# Side-chain preferences of a nanobody modelled against a DUF695 protein

The target is a bacterial protein containing a DUF695 domain, and the sequence used here may represent only one domain of it. The site combines strand residues with neighbouring loops, and it presents hydrophobic side chains, exposed backbone and acidic groups.

Target sequence: MSEKWNTLTSDNWTFCQYKSLKLKAFISLGGTPDQDIVYYVTCTDLEDKKDFFQTEYPELLHALEDINKRYGHWPLADLRAPDEEDAGCGSCSAH

The binder is a nanobody (VHH) of 123 residues. Both chains are numbered sequentially, without an antibody numbering scheme.

Starting binder sequence: QVQLQESGGGLVQAGGSLRVSCAASGRTSNIILTAWFRQAPGKEREFLAAMTLGDNTFYGDSVRGRFTISRDYAKNSVDLQLDGLRPEDTAVYYCAASEAYRLSFSPKYFDYWGQGTQVTVSS

Here is the predicted structure of the unmutated complex.
């Protein structure tokens, strides 16, 4: 069952991003020397040359709230396929 | 510094299975993303699968449904189970790791690479 994504959620943030004509926005992860996970709301050009906006959150939910407020009016793009259940998908269910 | 070591490669007949493992050592606490790539002679490195900290998984289109990435907590490794192998899967299989995940699996975003393990699939 495939469904088109409209907003970033806990289910799609790892493979979806907002895109405008010249910019993209997504949630990224960073590693720190202190073994903490940090979620970044990042806006950059389409070629990853310059970050125009970046802020960090300790929790995914807060990063999702922020990115959807800032960029939710942009089209959402699915970088992998319509969903994780595409033909040949082995990551979610076939194992 | 982080060091990656692949193991588990070898010779297998078409239709067979292999499991390749990636062990990481050194200062691994910052690793957010571990991925498997392969490179056949005369070809570019091809993304196969990746796993983030928190165990999100990703697969390349050519291997979706046949390969499975998983974490082995007992061995402290990230493994790739290769099922339904075909002669065209013959390649050197590489483990790679990154301290960040930015929604890309381009080889240029990976900071650490293993030396590779050969997988050869005979017909």
């Amino acid at each position: 069952m495939s469904e088109k994504w409209n907003t970033l959620t806990s289910d799609n943030w790892t493979f979806c991003q907002y895109k405008s004509l010249k910019l993209k926005a997504f949630i990224s992860l960073g590693g720190t020397p202190d073994q903490d996970i940090v979620y970044y709301v990042t806006c950059t050009d389409l070629e990853d040359k310059k970050d125009f906006f970046q802020t960090e959150y300790p929790e995914l939910l807060h990063a999702l709230e922020d990115i959807n407020k800032r960029y939710g009016h942009w089209p959402l793009a699915d970088l992998r396929a319509p969903d994780e259940e595409d033909a040949g998908c082995g990551s979610c269910s076939a194992h | 510094q982080v060091q990656l070591q692949e193991s588990g490669g070898g010779l297998v007949q078409a239709g067979g299975s292999l499991r390749v493992s990636c062990a990481a050592s050194g200062r691994t606490s910052n690793i957010i993303l571990t991925a498997w790539f392969r490179q056949a002679p005369g070809k570019e490195r091809e993304f196969l699968a990746a796993m983030t900290l928190g165990d999100n998984t990703f697969y390349g289109d050519s291997v979706r449904g046949r390969f499975t990435i998983s974490r082995d907590y007992a061995k402290n490794s990230v493994d790739l189970q290769l099922d339904g192998l075909r002669p065209e899967d013959t390649a050197v299989y590489y483990c790679a790791a990154s301290e960040a995940y930015r929604l890309s699996f381009s080889p240029k975003y990976f900071d650490y690479w293993g030396q590779g393990t050969q997988v050869t699939v005979s017909s």

All structures, and all judgements of whether an edit strengthens, weakens or preserves binding, are computed rather than measured. In the starting model, the binder's CDR3 meets target T14, F26, L29, D48, D51 and L79, while CDR1 reaches target L29, G30 and Q35, and CDR2 lies against target T14 and I37. Each design is made from, and compared with, the best so far, called the incumbent. Edited positions always belong to the binder.

## 1. Positions 54 and 104

The first design combines G to R at position 54, in CDR2, with S to I at position 104, in CDR3. Neither original residue has a steady contact with the target. According to the prediction, the pair makes the binder much worse at holding the target. No reliable pose emerges. Both edits add bulk, but their effects cannot be separated here.

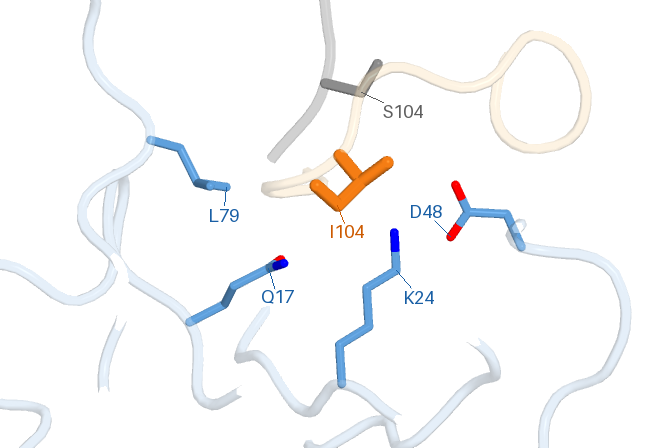
S to I at position 104 near target Q17, K24, D48 and L79, with the old side chain in gray, the new one in orange and target residues in blue. Throughout, dashed lines are the polar contacts of just the one model drawn; the text follows the consensus of the predictions, so the two can differ.

## 2. Positions 101 and 102

The CDR3 edits are Y to F at position 101 and R to Q at position 102. Binder Y101 rests on target T14 and L29, hydrogen-bonds to the T14 backbone and pairs backbone to backbone with L29. Binder R102 lies against target F26 and forms salt bridges with D48 and D51. Compared with the incumbent, the pair produces far looser predicted binding, and the placement becomes uncertain. Losing the hydroxyl, the positive charge or both could be responsible.

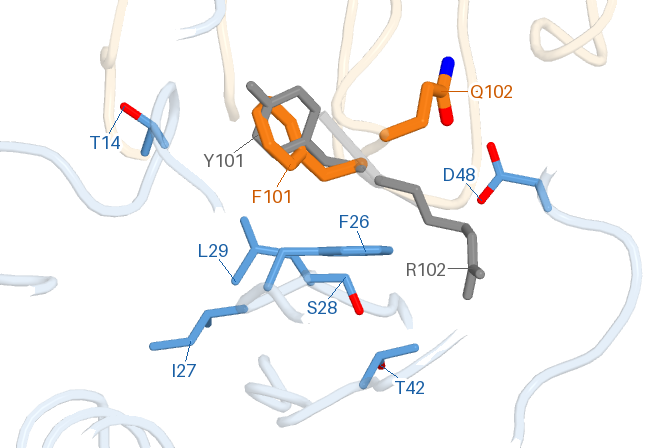
The edits at positions 101 and 102, overlaid on the incumbent's pose beside target T14, F26, L29 and D48.

## 3. Positions 102 and 104

Here R to Q at position 102 accompanies S to I at position 104, replacing the salt-bridging arginine and a serine with no stable contact. The calculations indicate that this strongly disfavors complex formation. No dependable complex is modelled. Glutamine cannot supply arginine's charge, which is a plausible cause, although the isoleucine may also contribute.

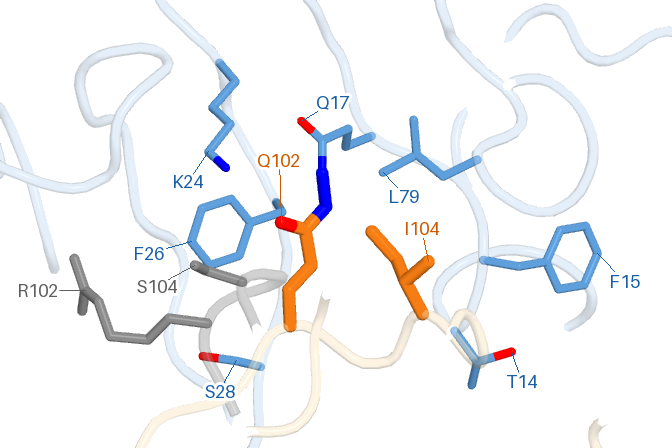
R to Q at position 102 and S to I at position 104, with target Q17, K24, F26 and L79.

## 4. Position 103

The single edit is L to W at position 103, in CDR3, where the leucine nestles among target T14, F26 and L79. The computed verdict is a large loss. The binder finds no convincing position, which suggests that a space suited to leucine cannot accommodate the larger, rigid indole.

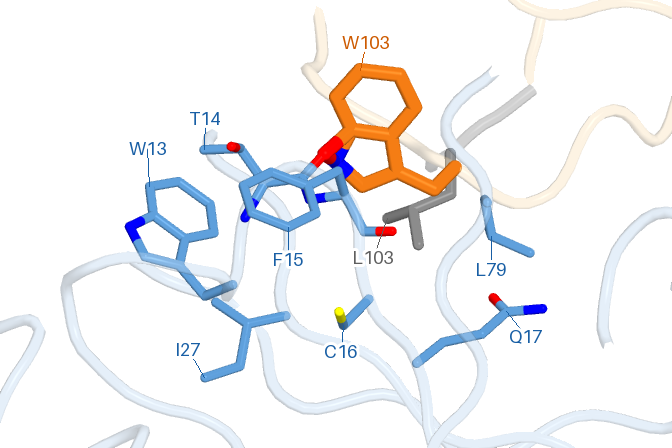
L to W at position 103 among target T14, F15, Q17 and L79.

## 5. Position 54

G to R at position 54 is now made alone, at a glycine with no lasting target contact. The edit is predicted to make the binder much worse at holding the target, and no trustworthy pose results. It could therefore account for design 1 by itself. The contacts offer no explanation, though a long side chain may fit poorly with CDR2 in its present placement.

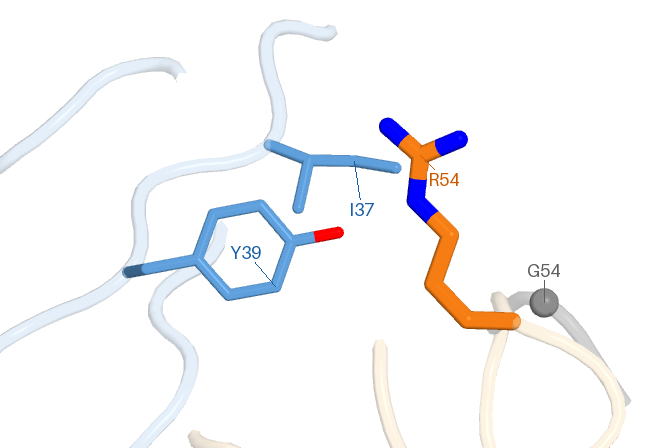
G to R at position 54, overlaid on the incumbent's pose near target I37 and Y39.

## 6. Position 103

This design makes L to Y at position 103, again replacing the leucine that touches target T14, F26 and L79. Relative to the incumbent, it produces far looser modelled binding. The pose is unresolved. Tyrosine fares like tryptophan, so a large, flat ring seems a poor substitute for the branched aliphatic chain.

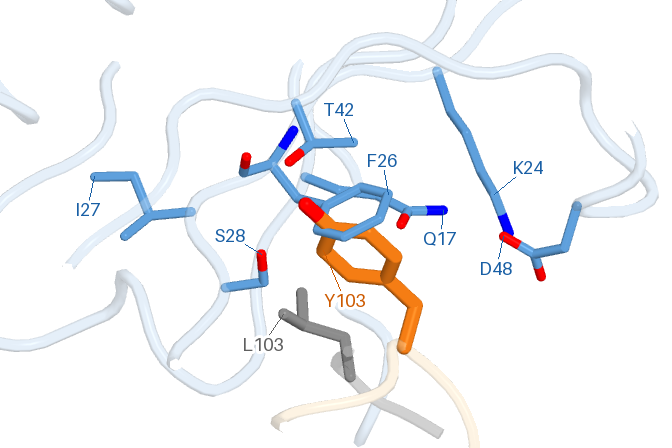
L to Y at position 103, overlaid on the incumbent's pose with target Q17, K24 and F26.

## 7. Positions 58 and 102

F to W at position 58, in CDR2, joins R to N at position 102. The phenylalanine leans on target T14, and the arginine engages target F26, D48 and D51. The calculations indicate that the pair strongly disfavors association, leaving no credible arrangement. Asparagine lacks arginine's reach and charge, but the enlarged ring at 58 is also a possible cause.

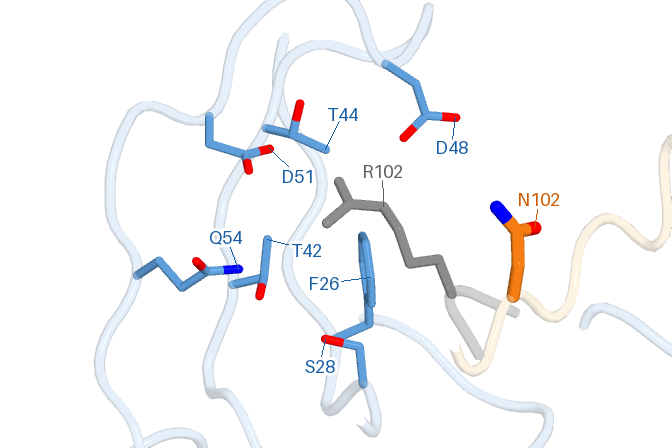
R to N at position 102, overlaid on the incumbent's pose near target F26, D48 and D51.

## 8. Positions 29 and 52

The edits are S to D at position 29, in CDR1, and T to A at position 52, in CDR2. The serine contacts target Q35, while the threonine only grazes target L29. The computed verdict is a gain, and this design becomes the incumbent, carrying both edits forward.

Neither new residue holds a steady contact, but the binder shifts. Binder F58 leaves target T14 for F15 and L79, and binder Y101 gains target W13. Binder I32 loses target G30, and binder L53 loses target I37. The benefit probably comes from this reseating, which gives aromatic side chains more hydrophobic partners, although neither edit can be credited separately.

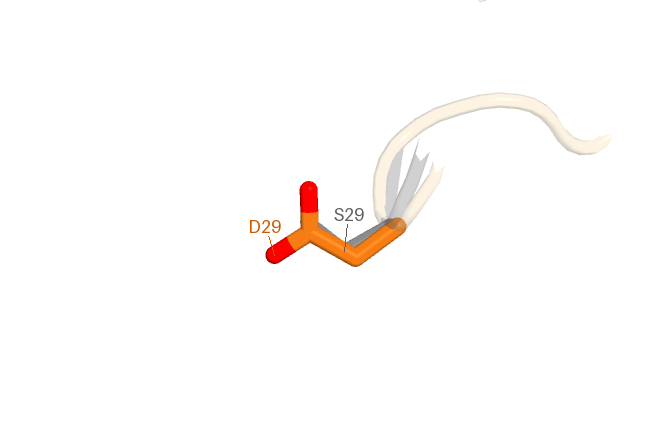
S to D at position 29, with the earlier binder overlaid on the new pose and no target residue near enough to draw.

## 9. Positions 102 and 105

This CDR3 design pairs R to L at position 102 with F to Y at position 105. In the shifted pose, the arginine lies on target F26 and S28 and keeps its salt bridge to D51, while the phenylalanine just brushes target D48. According to the prediction, the binder becomes much worse at holding the target and has no well-defined pose. Leucine offers packing without charge, again pointing to the salt bridge, though the second edit prevents a firm attribution.

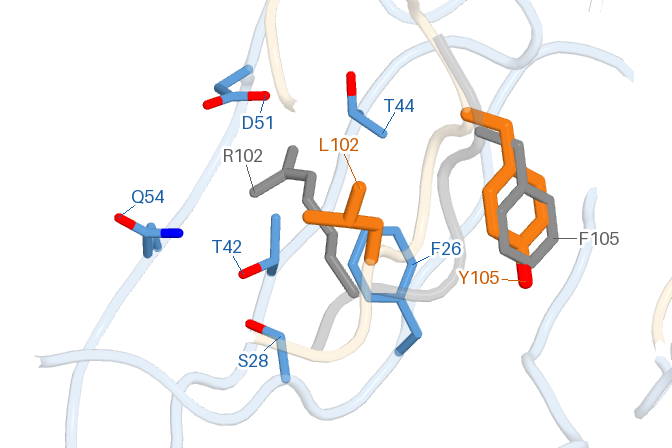
The edits at positions 102 and 105, overlaid on the incumbent's pose beside target F26, S28 and D51.

## 10. Position 58

The edit is F to Y at position 58, whose ring now sits against target F15, L79 and R80. Compared with the incumbent, it produces far looser predicted binding, with no secure placement. Only a hydroxyl has been added, so this largely nonpolar contact may lack either room or a hydrogen-bonding partner for it.

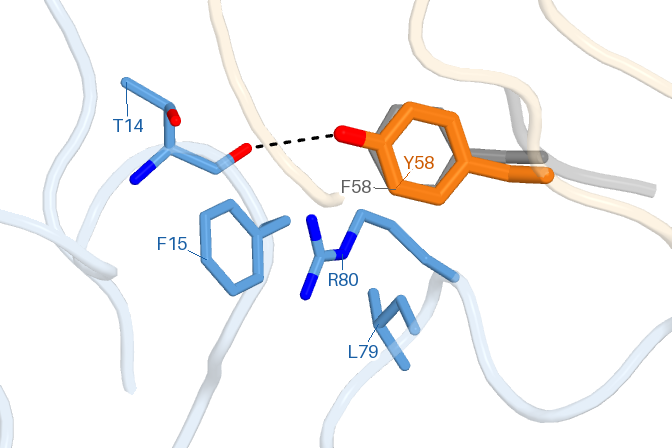
F to Y at position 58 beside target T14, F15, L79 and R80.

## 11. Position 100

This design makes A to F at position 100, a CDR3 residue in marginal contact with target L29. The calculations indicate that the edit favors complex formation, and it is retained in the new incumbent. The ring settles on target G30, while binder R102 loses its contact with target S28. Glycine leaves its backbone accessible to a flat side chain, so phenylalanine probably covers surface that alanine cannot reach.

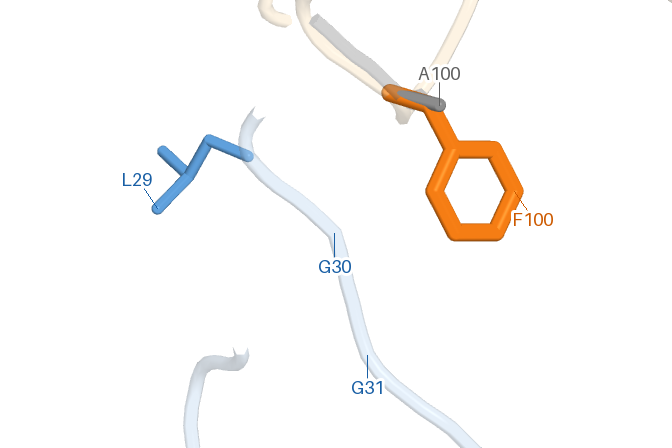
A to F at position 100 next to target L29, G30 and G31.

## 12. Positions 101 and 103

Y to I at position 101 is combined with L to I at position 103. The tyrosine touches target W13, T14 and L29, hydrogen-bonding to the backbones of the latter two. The leucine contacts target T14, F15, F26 and L79, and its backbone bonds to target Q17. The computed verdict is a large loss, without a reliable pose. Removing the ring at 101 or moving the branch point at 103 could spoil the packing, so preserving hydrophobicity appears insufficient.

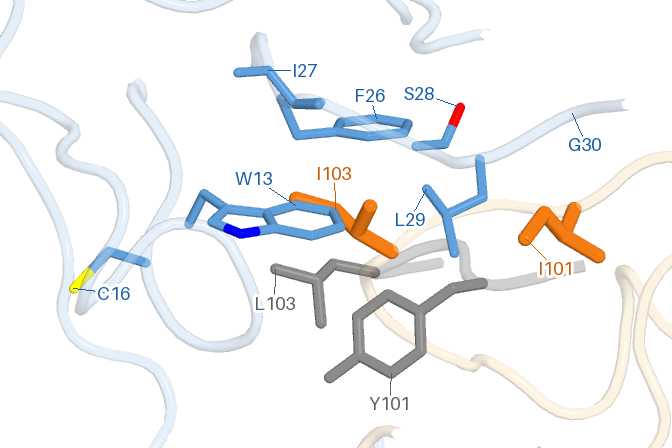
The isoleucine edits at positions 101 and 103, with target W13, F26, S28 and L29.

## 13. Positions 58 and 103

The edits are F to G at position 58 and L to F at position 103, two residues that share target F15 and L79 as partners. Together they are predicted to make the binder much worse at holding the target. The model settles on no clear complex. One edit strips away a packing ring and the other puts a ring where larger aromatics have fared badly, so either could suffice.

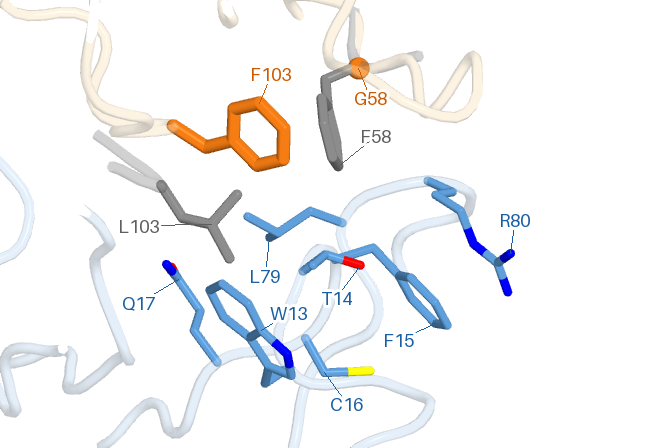
The edits at positions 58 and 103, overlaid on the incumbent's pose near target F15, Q17, L79 and R80.

## 14. Position 58

F to K at position 58 replaces the ring lying on target F15, L79 and R80. Against the incumbent, this produces far looser computed binding, and the docking is indeterminate. Lysine probably covers the hydrophobic patch poorly, and its charge may be repelled by target R80.

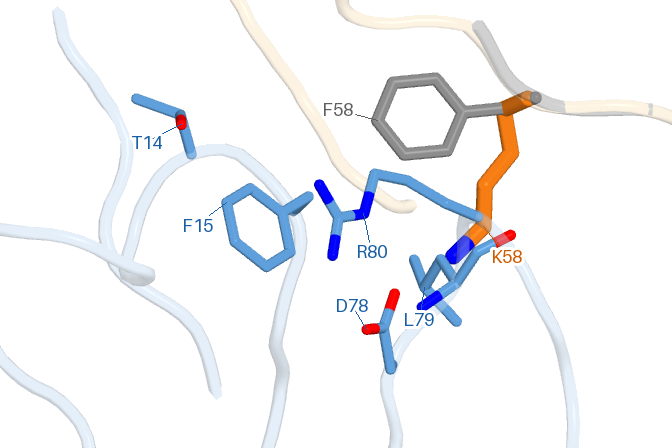
F to K at position 58 near target F15, D78, L79 and R80.

## 15. Positions 58 and 108

F to Q at position 58 comes with K to D at position 108, in CDR3. The phenylalanine occupies the patch around target F15, while the lysine touches target D48 and hydrogen-bonds to its backbone. The calculations indicate that the pair strongly disfavors complex formation. No pose is well supported. Glutamine sacrifices aromatic packing and aspartate brings like charges together, and either may matter.

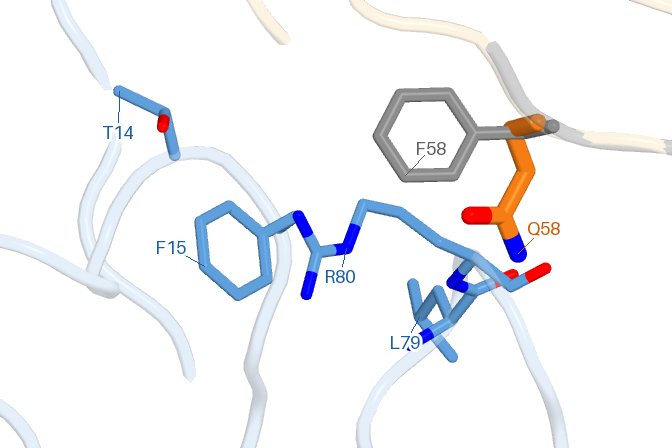
F to Q at position 58 with target T14, F15, L79 and R80.

## 16. Positions 58 and 106

F to Y at position 58, against target F15, L79 and R80, is paired with S to N at position 106, a CDR3 serine that touches and hydrogen-bonds to target D48. The computed verdict is a large loss, and the binder's position is again uncertain. Since the tyrosine alone is damaging in design 10, this shows only that asparagine does not rescue it.

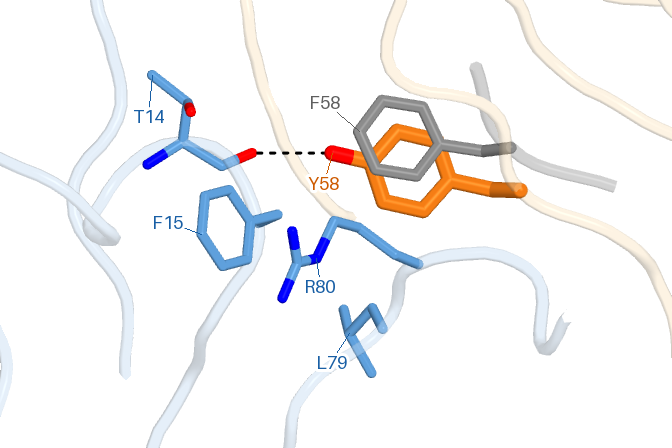
F to Y at position 58, shown against target F15, L79 and R80.

## 17. Positions 54 and 101

This design combines G to R at position 54 with Y to F at position 101. The glycine has no steady partner, while the tyrosine contacts target W13, T14 and L29 and hydrogen-bonds to the T14 and L29 backbones. According to the prediction, the pair makes the binder better at holding the target, and both edits enter the incumbent.

Binder R54 hydrogen-bonds to the backbone of target S10 and rests on T14. Binder F101 keeps its packing on target W13 and T14 and its backbone pairing with L29, but gives up the hydrogen bond to T14 and the packing on L29. Binder F100 now also covers target S28, L29 and Y40. Both edits appear earlier in unfavorable designs, so context evidently matters. The shifted pose may bring the arginine within reach of a partner, or the tyrosine's replacement may let neighbouring residues resettle; the two contributions are not separated.

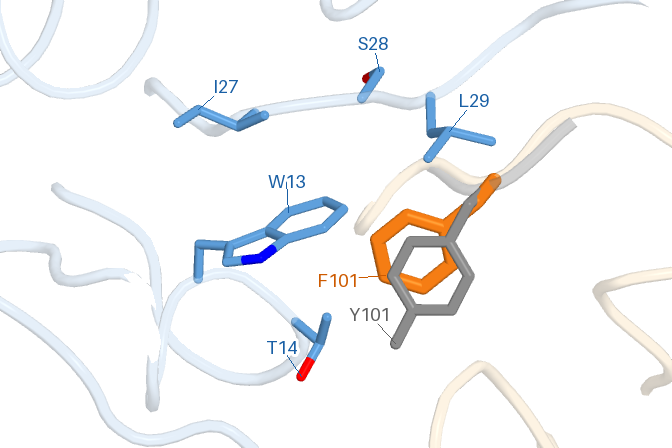
Y to F at position 101 among target W13, T14, S28 and L29.

## What the target wants from a binder

Design 17 is the best overall, carrying D29, A52, R54, F100 and F101. Its predicted binding is far better than that of the starting design, although the modelled interface is only moderately confident.

Final binder sequence: QVQLQESGGGLVQAGGSLRVSCAASGRTDNIILTAWFRQAPGKEREFLAAMALRDNTFYGDSVRGRFTISRDYAKNSVDLQLDGLRPEDTAVYYCAASEFFRLSFSPKYFDYWGQGTQVTVSS

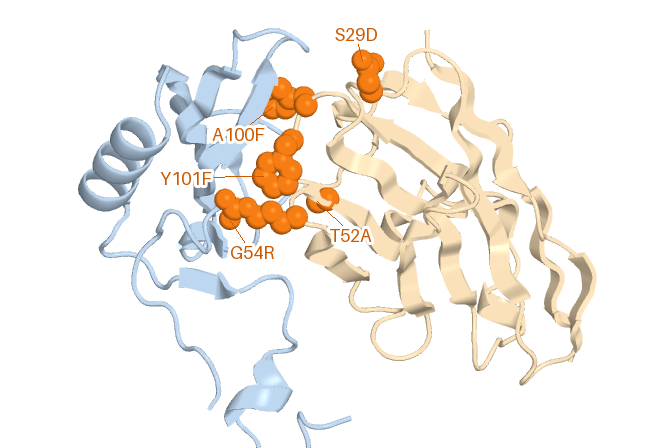
The whole final complex, with the target in pale blue, the binder in pale orange and side chains that differ from the start as orange spheres.

The predictions favor a closely fitted hydrophobic centre, with binder L103 among target T14, F15, F26 and L79, and binder F58 against target F15, L79 and R80. Single edits argue against tryptophan or tyrosine at 103, and against tyrosine or lysine at 58. Beside this centre, they favor phenylalanine at 100, over target G30, and an aromatic ring at 101 that packs on target W13 and T14 while its backbone pairs with L29.

At the acidic edge, the models favor keeping binder R102 paired with target D51. Every design replacing it fares badly, although each contains a second edit. Binder S104, S106, K108 and Y109 surround target D48, suggesting that hydrogen-bond donors belong there and that negative charge is best avoided, though none is tested alone. Finally, binder R54 is favored only together with F101 in the design that already carries D29, A52 and F100, so it should not be assumed to transfer to another background.